Researcher: The target is the Antitoxin SocA-like Panacea domain-containing protein from Ferroplasma.

Target sequence: MSKDIKKLIAYFNYLGIKFNINSFEERFQIQKIAFILKTMGMELNYNFHLWKHRPYSSSLAKDYYDINNDNHNFNNSGYIIPEREKIILDKFINIFDTNIIQMESASTIMLLNLTYEDVELVEKKMKEIKPHLSDMDIINGQNKAKELLFKDEFLTDELKSEMMEWDNID

Starting minibinder: MFLQYLKKVSERKDLEKKKKGADILKKRYDQLIKDFLESVDDEEDKKAAQKKYEKFIELYEEIKSE

Here is the predicted structure of the unmutated complex.
């Protein structure tokens, strides 16, 4: 069992999210969460790109299939989460809780934003490739993507109207 | 997203805070774009991402030269 997959199994247990690879949706949920955690600063040696409109790392897929083939237990990896990593996991819970729709929306928007010129093009593409997401799901995903990527002091007036005040720029 | 935020950072009055904010944004962008460019298959997506990043770098360097 690789070092990074041991970490990821422990993180899923901390988040209260089942680590399971039986279905396409379950496998891509692992991919999305790992991508989000890496984006938040977690040290994971997986490189992600957009594949079939989803975040994807082939090395992560290899790792979780290797565990399944070796008949290992997905419930306990033995990895002890240090306090610094718990801070990241607690922030993840604060942003998403267990809302898989918001995880899908935010993670896809982050990757599309690397390619498309502006927010309106990203939103248009999101509606095209993710027709099951409502307009509100996309708007909320945009805001969560900003929260993942930027510190509060960089948030726009748009986000200030939602709960936060911009009183000093650091 | 990154260029939009860099434009807002460029409007700051405090030069030190402006440059620090620009550096923070660039560091985060570099982390994401490196992984994306190493793994993206679509050549048009790769070119578009590089072009977007270059626009960001133009403004970033303008800020750093102040």

Modeller: Every structure and binding effect here is computed, and however plausible, none is a measurement.

Researcher: What do Lys8Ser, Arg12Met and Lys17Tyr do to the binder?

Modeller: The design ranks worse, so the start remains the baseline. Arg12 rests against the target's Phe154, whereas none of the new side chains holds a contact. Binder Arg28 also leaves target Leu149.

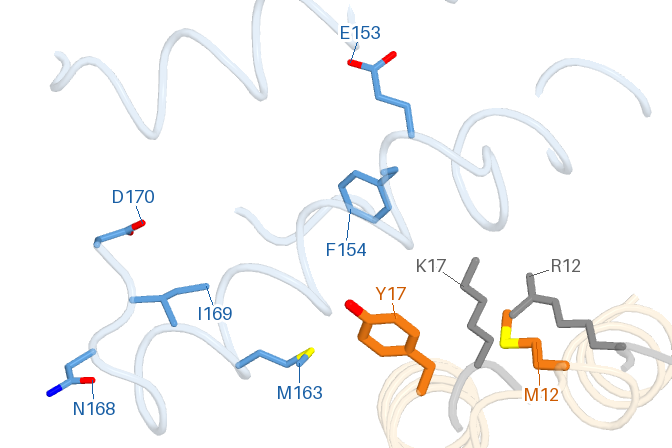
Arg12Met and Lys17Tyr near target Phe154, with old side chains gray, new ones orange and target residues blue. These views use one predicted model apiece and draw its polar contacts as dashes; only those that persist from model to model count as bonds in the text.

Researcher: And Lys8Met, Tyr29His and Phe36Lys?

Modeller: Predicted affinity is lower, and we keep the baseline. Tyr29 and Phe36 both cover the target's Leu114, which more polar replacements may suit less well, but the new pose is too uncertain to tell.

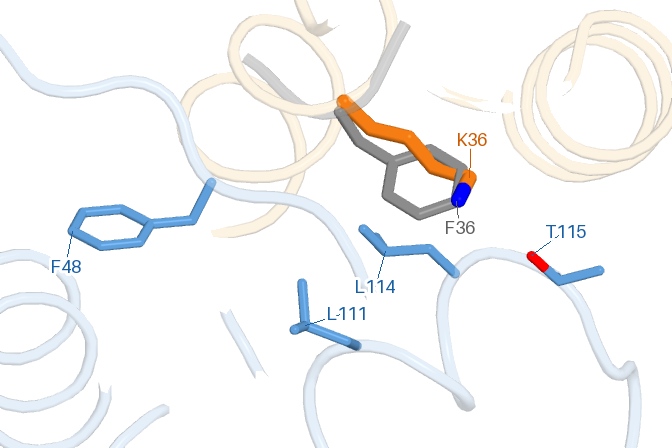
Phe36Lys beside target Leu111, Leu114 and Thr115.

Researcher: How about Tyr5Glu with Arg12Phe?

Modeller: This ranks better and becomes the baseline. Glu5 still lies against target Phe150, while Phe12 only grazes Leu155. The gain may arise elsewhere: binder Lys20 reaches Phe154, and Arg28 trades its contacts with target Thr39 and Leu149 for a salt bridge to Asp152.

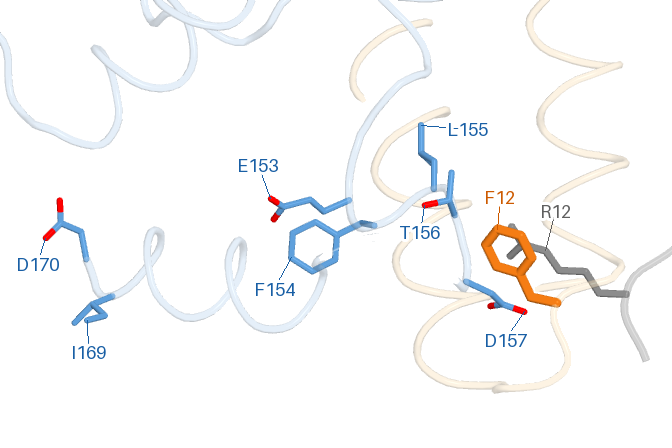
Arg12Phe near target Phe154 and Leu155.

Researcher: What about Ser10Ala, Leu25Phe and Gln31Asn?

Modeller: Together they are predicted to be advantageous, and all carry forward. Only Phe25 holds a target contact, giving up Leu155 but keeping Phe150, a plausible aromatic partner. Binder Arg28 regains Leu149, and Asp35 and Ser39 meet target Leu50, although Asp35 loses its salt bridge to Lys38.

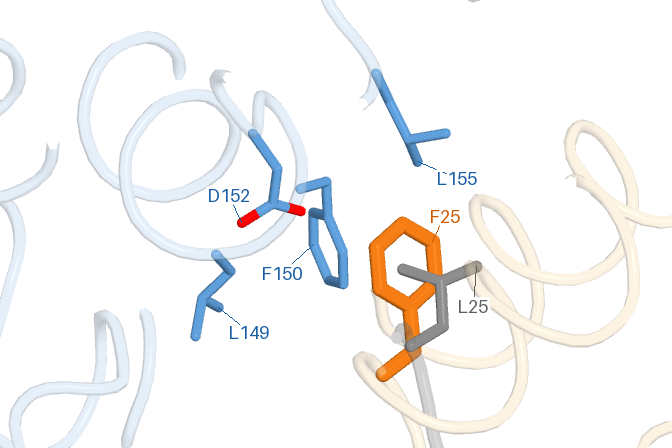
Leu25Phe among target Leu149, Phe150 and Leu155.

Researcher: Suppose we make Arg28His and Tyr29Arg.

Modeller: That is a far poorer predicted binder, with no reliable pose, and is dropped. Arg28 pairs with the target's Asp152 and hydrogen-bonds to Leu149's backbone; histidine is shorter and mostly neutral. Arg29 also brings charge to a position facing hydrophobic target Leu114. Either could be responsible.

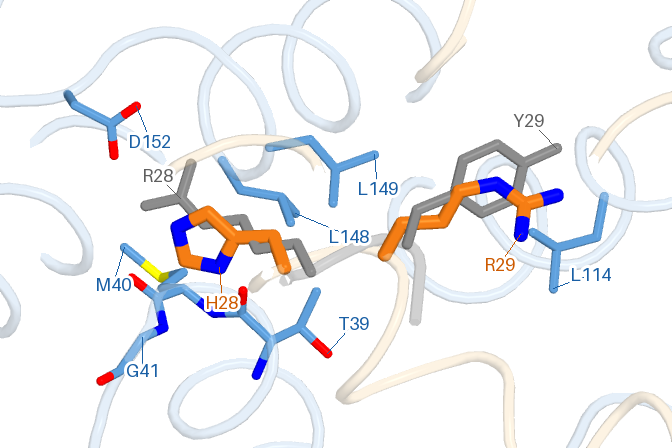
Arg28His and Tyr29Arg, laid onto the earlier pose, near target Leu114, Leu149 and Asp152.

Researcher: What comes of Gly21Ala and Ala48Ile?

Modeller: Predicted affinity is higher, giving a new baseline. In helix 2, Ala21 adds a methyl against the target's Phe154 and Leu155, where glycine has no contact. In helix 3, Ile48 settles onto target Thr115, which alanine only brushes. Both probably fill gaps, and binder Lys17 gains a hydrogen bond to Phe154's backbone.

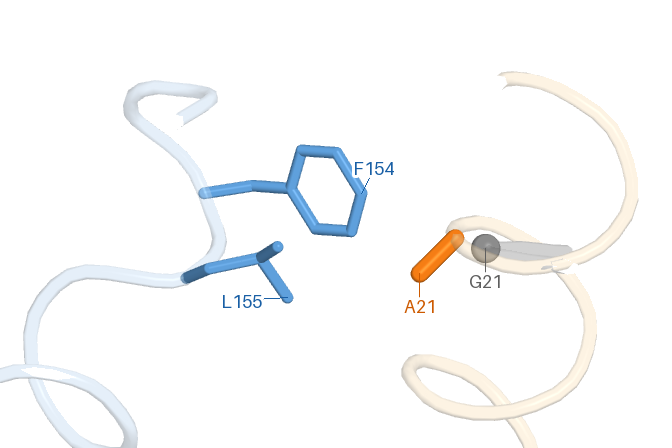
Gly21Ala beside target Phe154 and Leu155.

Researcher: And Ile24Met with Phe36Glu?

Modeller: The pair ranks worse and is set aside. Met24 keeps target Phe154 and adds Asp152. Glu36 hydrogen-bonds to the backbone of target Leu50 instead of packing against it, and binder Ser39 loses Leu50. Placing a charge among leucines may cost more than that bond returns.

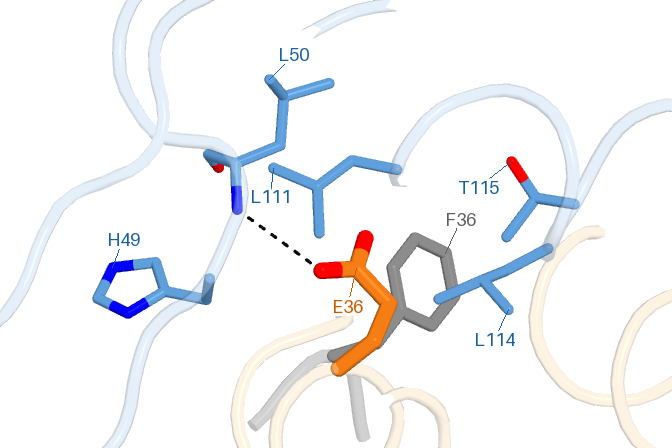
Phe36Glu near target Leu50, Leu111 and Leu114.

Researcher: How do Phe2Ile and Lys8Asn fare?

Modeller: They are predicted to be very damaging, so the baseline stands. Phe2 nestles against the target's Leu149 and Phe150, which the smaller isoleucine scarcely reaches. Asn8 loses a faint contact with target Glu162, and binder Lys17 loses its bonds to Phe154 and Glu158. Losing the ring is a plausible cause, though not an isolated one.

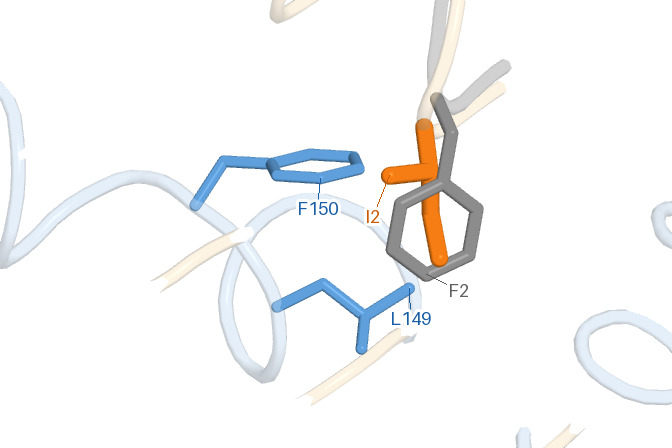
Phe2Ile beside target Leu149 and Phe150.

Researcher: What of Glu5Asn and Arg28Gln?

Modeller: This design ranks far worse and is discarded. Asn5 retains target Phe150 and Gln28 retains Leu149, but neutral glutamine cannot form the salt bridge to Asp152 and hydrogen-bonds to Thr39's backbone instead. The pose shifts, taking binder Met1 and Phe2 off Phe150. Arginine may help hold the binder in register.

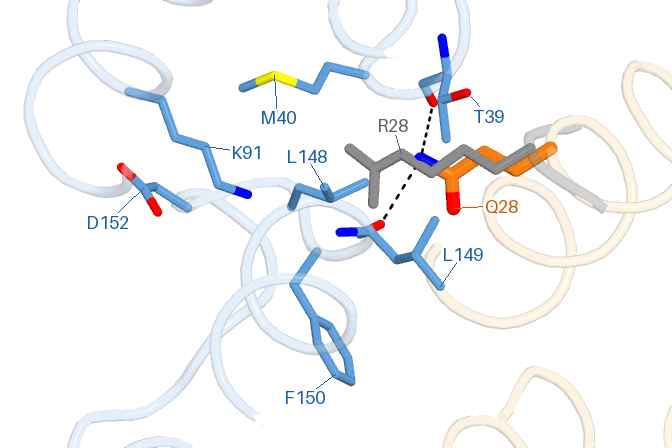
Arg28Gln near target Thr39, Leu149 and Asp152.

Researcher: And Lys17Ile with Phe36His?

Modeller: They are predicted to be tolerated, with no real gain, so the baseline stays. Ile17 packs against target Phe154, replacing lysine's backbone hydrogen bond there and its salt bridge to Glu158. His36 leaves target Leu50, keeps Leu114 and hydrogen-bonds to Thr115. These exchanges may roughly cancel.

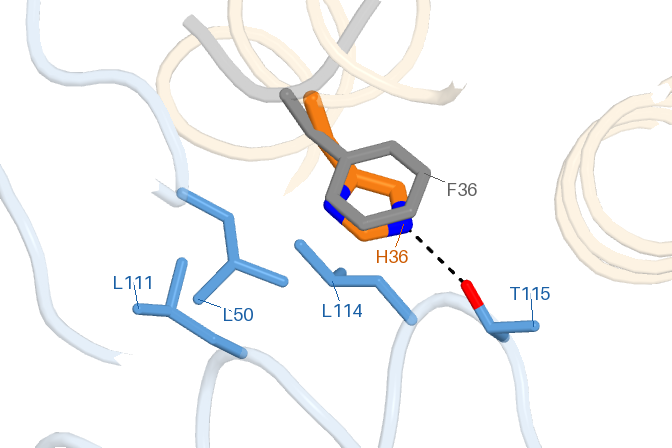
Phe36His near target Leu50, Leu114 and Thr115.

Researcher: What happens with Ile24Ala and Leu32Glu?

Modeller: Predicted affinity is much lower, no dependable pose emerges, and neither edit is kept. Ile24 lies on the target's Phe154, and Leu32 sits among its Phe35, Thr39 and Leu114. Alanine removes packing surface, while glutamate would probably bury a charge in that largely nonpolar pocket.

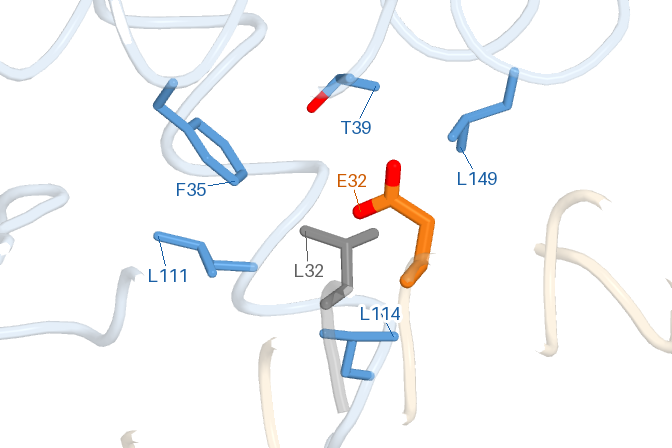
Leu32Glu among target Phe35, Thr39 and Leu114.

Researcher: How about Lys27Phe, Phe36Met and Asp45Glu?

Modeller: The ranking is about level, leaving the baseline in place. Flexible Met36 extends beyond target Leu50 and Leu114 to residues including Phe35, Phe48 and Leu111. Phe27 just skims target Gly41, Glu45 keeps Thr115, and binder Lys52 loses some packing. Wider contact does not guarantee a better prediction.

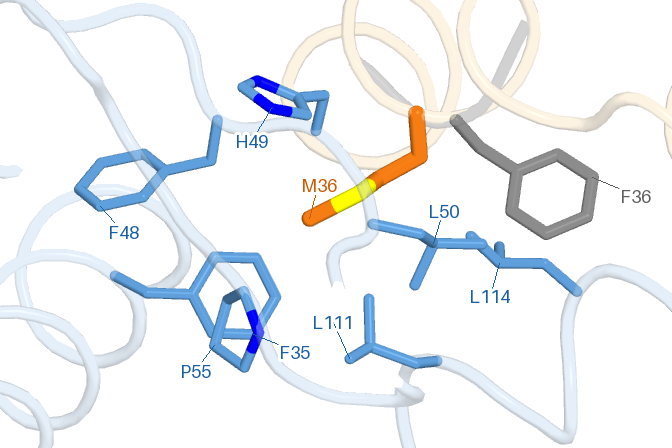
Phe36Met among target Phe35, Phe48, Leu50, Leu111 and Leu114.

Researcher: And Leu32Val, Phe36His and Lys52Asn?

Modeller: This is a better predicted binder and takes over as the baseline. Val32 keeps leucine's hydrophobic partners, and His36 again bonds to target Thr115. Asn52 hydrogen-bonds to Thr115's backbone, replacing lysine's bonds to Asn113 and Tyr116. Meanwhile the backbone of binder Met1, Phe2 and Leu3 gains hydrogen bonds to target Asn113 and Glu117. The shorter residue 52 may make room for them, but the edits cannot be credited separately.

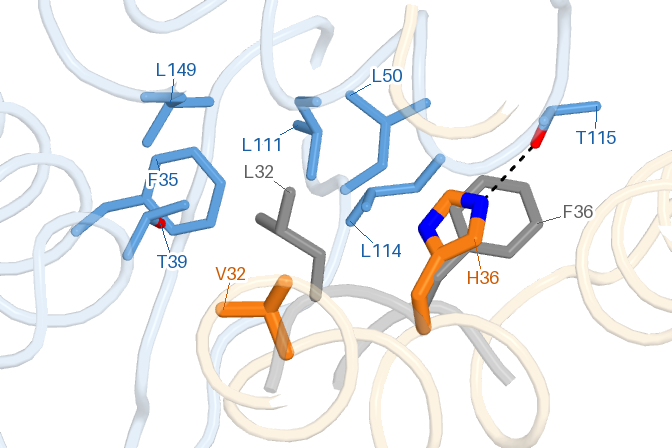
Leu32Val and Phe36His near target Phe35, Thr39, Leu114 and Thr115.

Researcher: What do Met1His and Asn52Ala do?

Modeller: The design ranks far worse, and we retain the baseline. Met1 spans the target's Asn113, Ala145, Lys146 and Phe150, while histidine keeps only Asn113. Ala52 cannot make asparagine's hydrogen bond, and binder residues 1, 3 and 4 lose their backbone bonds to target Glu117. The N-terminus appears to come loose.

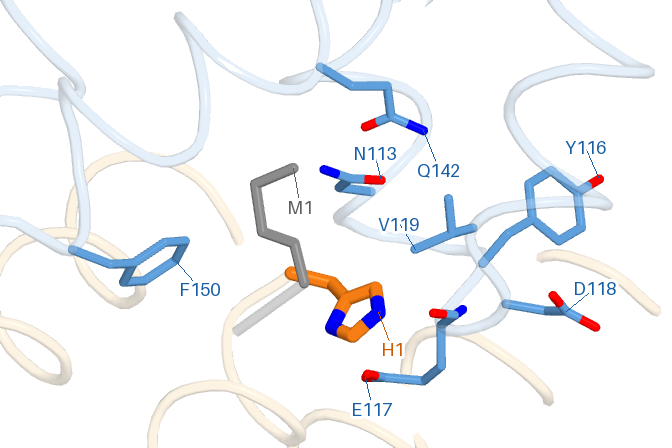
Met1His near target Asn113, Glu117 and Phe150.

Researcher: And Phe2Tyr with Ile24Val?

Modeller: Predicted affinity is essentially unchanged, as is the baseline. Tyr2 keeps target Phe150 and the backbone bond to Glu117, exchanging Leu149 for Leu114. Val24 still covers target Phe154. Each edit preserves the side chain's character, which probably explains the tolerance.

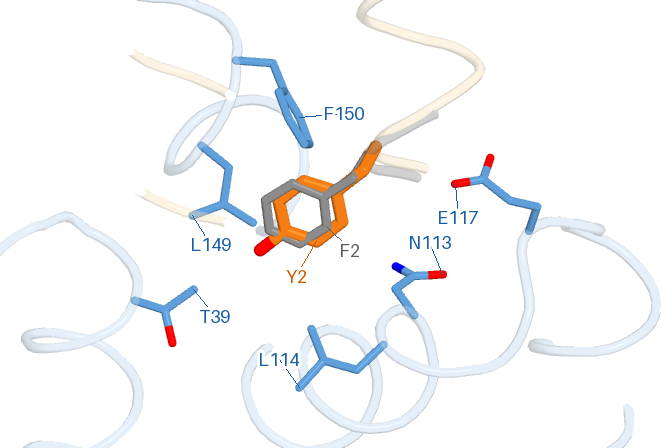
Phe2Tyr near target Leu114, Leu149 and Phe150.

Researcher: What about Phe2Gly, Asn31Leu and Ile48Ser?

Modeller: They are predicted to be severely damaging and are not adopted. Gly2 has no side chain to cover target Leu149 and Phe150, and binder Met1 loses its hydrogen bonds. Leu31 forfeits a bond to target Lys38's backbone. Ser48 swaps packing on target Thr115 and Tyr116 for a hydrogen bond, which seems insufficient compensation.

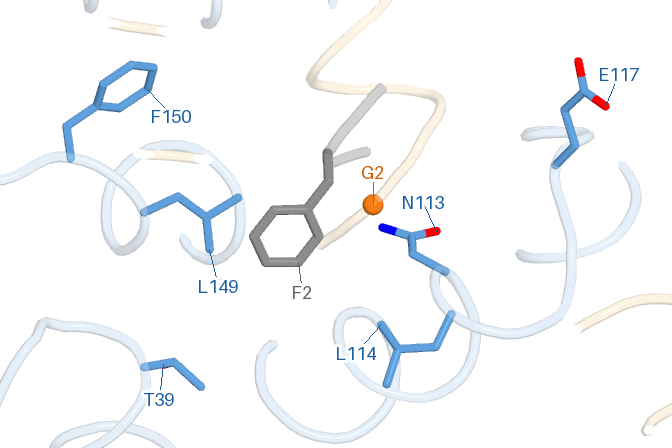
Phe2Gly near target Asn113, Leu149 and Phe150.

Researcher: And Phe2Tyr, Lys8Gly and Asn52Glu?

Modeller: The result is a poorer predicted binder, so the baseline holds. Tyr2 keeps only target Phe150. Gly8 loses lysine's salt bridge to target Glu162 and may loosen helix 1. Glu52 gives up the bond to target Thr115 and sits near like-charged Glu117. Since tyrosine is tolerated alongside Val24, the other two edits are likelier causes.

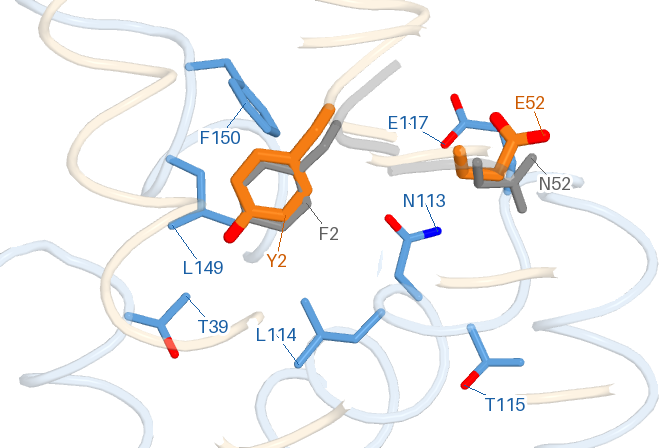
Phe2Tyr and Asn52Glu near target Thr115, Glu117 and Phe150.

Researcher: Which design is best overall?

Modeller: The one carrying Tyr5Glu, Ser10Ala, Arg12Phe, Gly21Ala, Leu25Phe, Gln31Asn, Leu32Val, Phe36His, Ala48Ile and Lys52Asn. It ranks far better than the start, with a confidently predicted interface.

Final sequence: MFLQELKKVAEFKDLEKKKKAADIFKKRYDNVIKDHLESVDDEEDKKIAQKNYEKFIELYEEIKSE

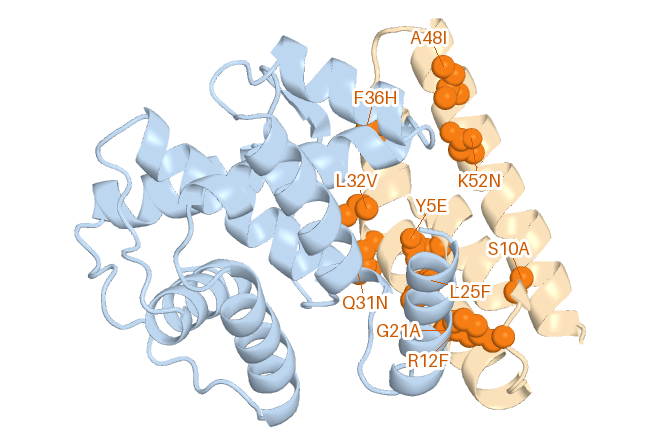
The final complex, with the target pale blue, the binder pale orange and side chains differing from the start as orange spheres.

Researcher: What does this target want from a binder?

Modeller: The predictions favor hydrophobic cover, although edits made in groups leave individual roles inferred. Around the target's Leu149 and Phe150, they favor Met1, an aromatic residue 2 and Phe25. Target Phe154 suits Ala21 and a branched residue 24, such as isoleucine or valine. Binder Tyr29 and a nonpolar residue 32 cover target Leu114, where position 36 accepts phenylalanine, methionine or histidine, and Ile48 covers Thr115.

The favored polar anchors are binder Arg28 against target Asp152, Asn52 against Thr115's backbone, and the N-terminal backbone against Glu117. Lys8, which pairs with target Glu162, also seems worth keeping. The predictions argue against shrinking binder position 2, replacing Met1 or Arg28, putting charge at 29, 32 or 36, and placing an acid at 52 beside the target's Glu117.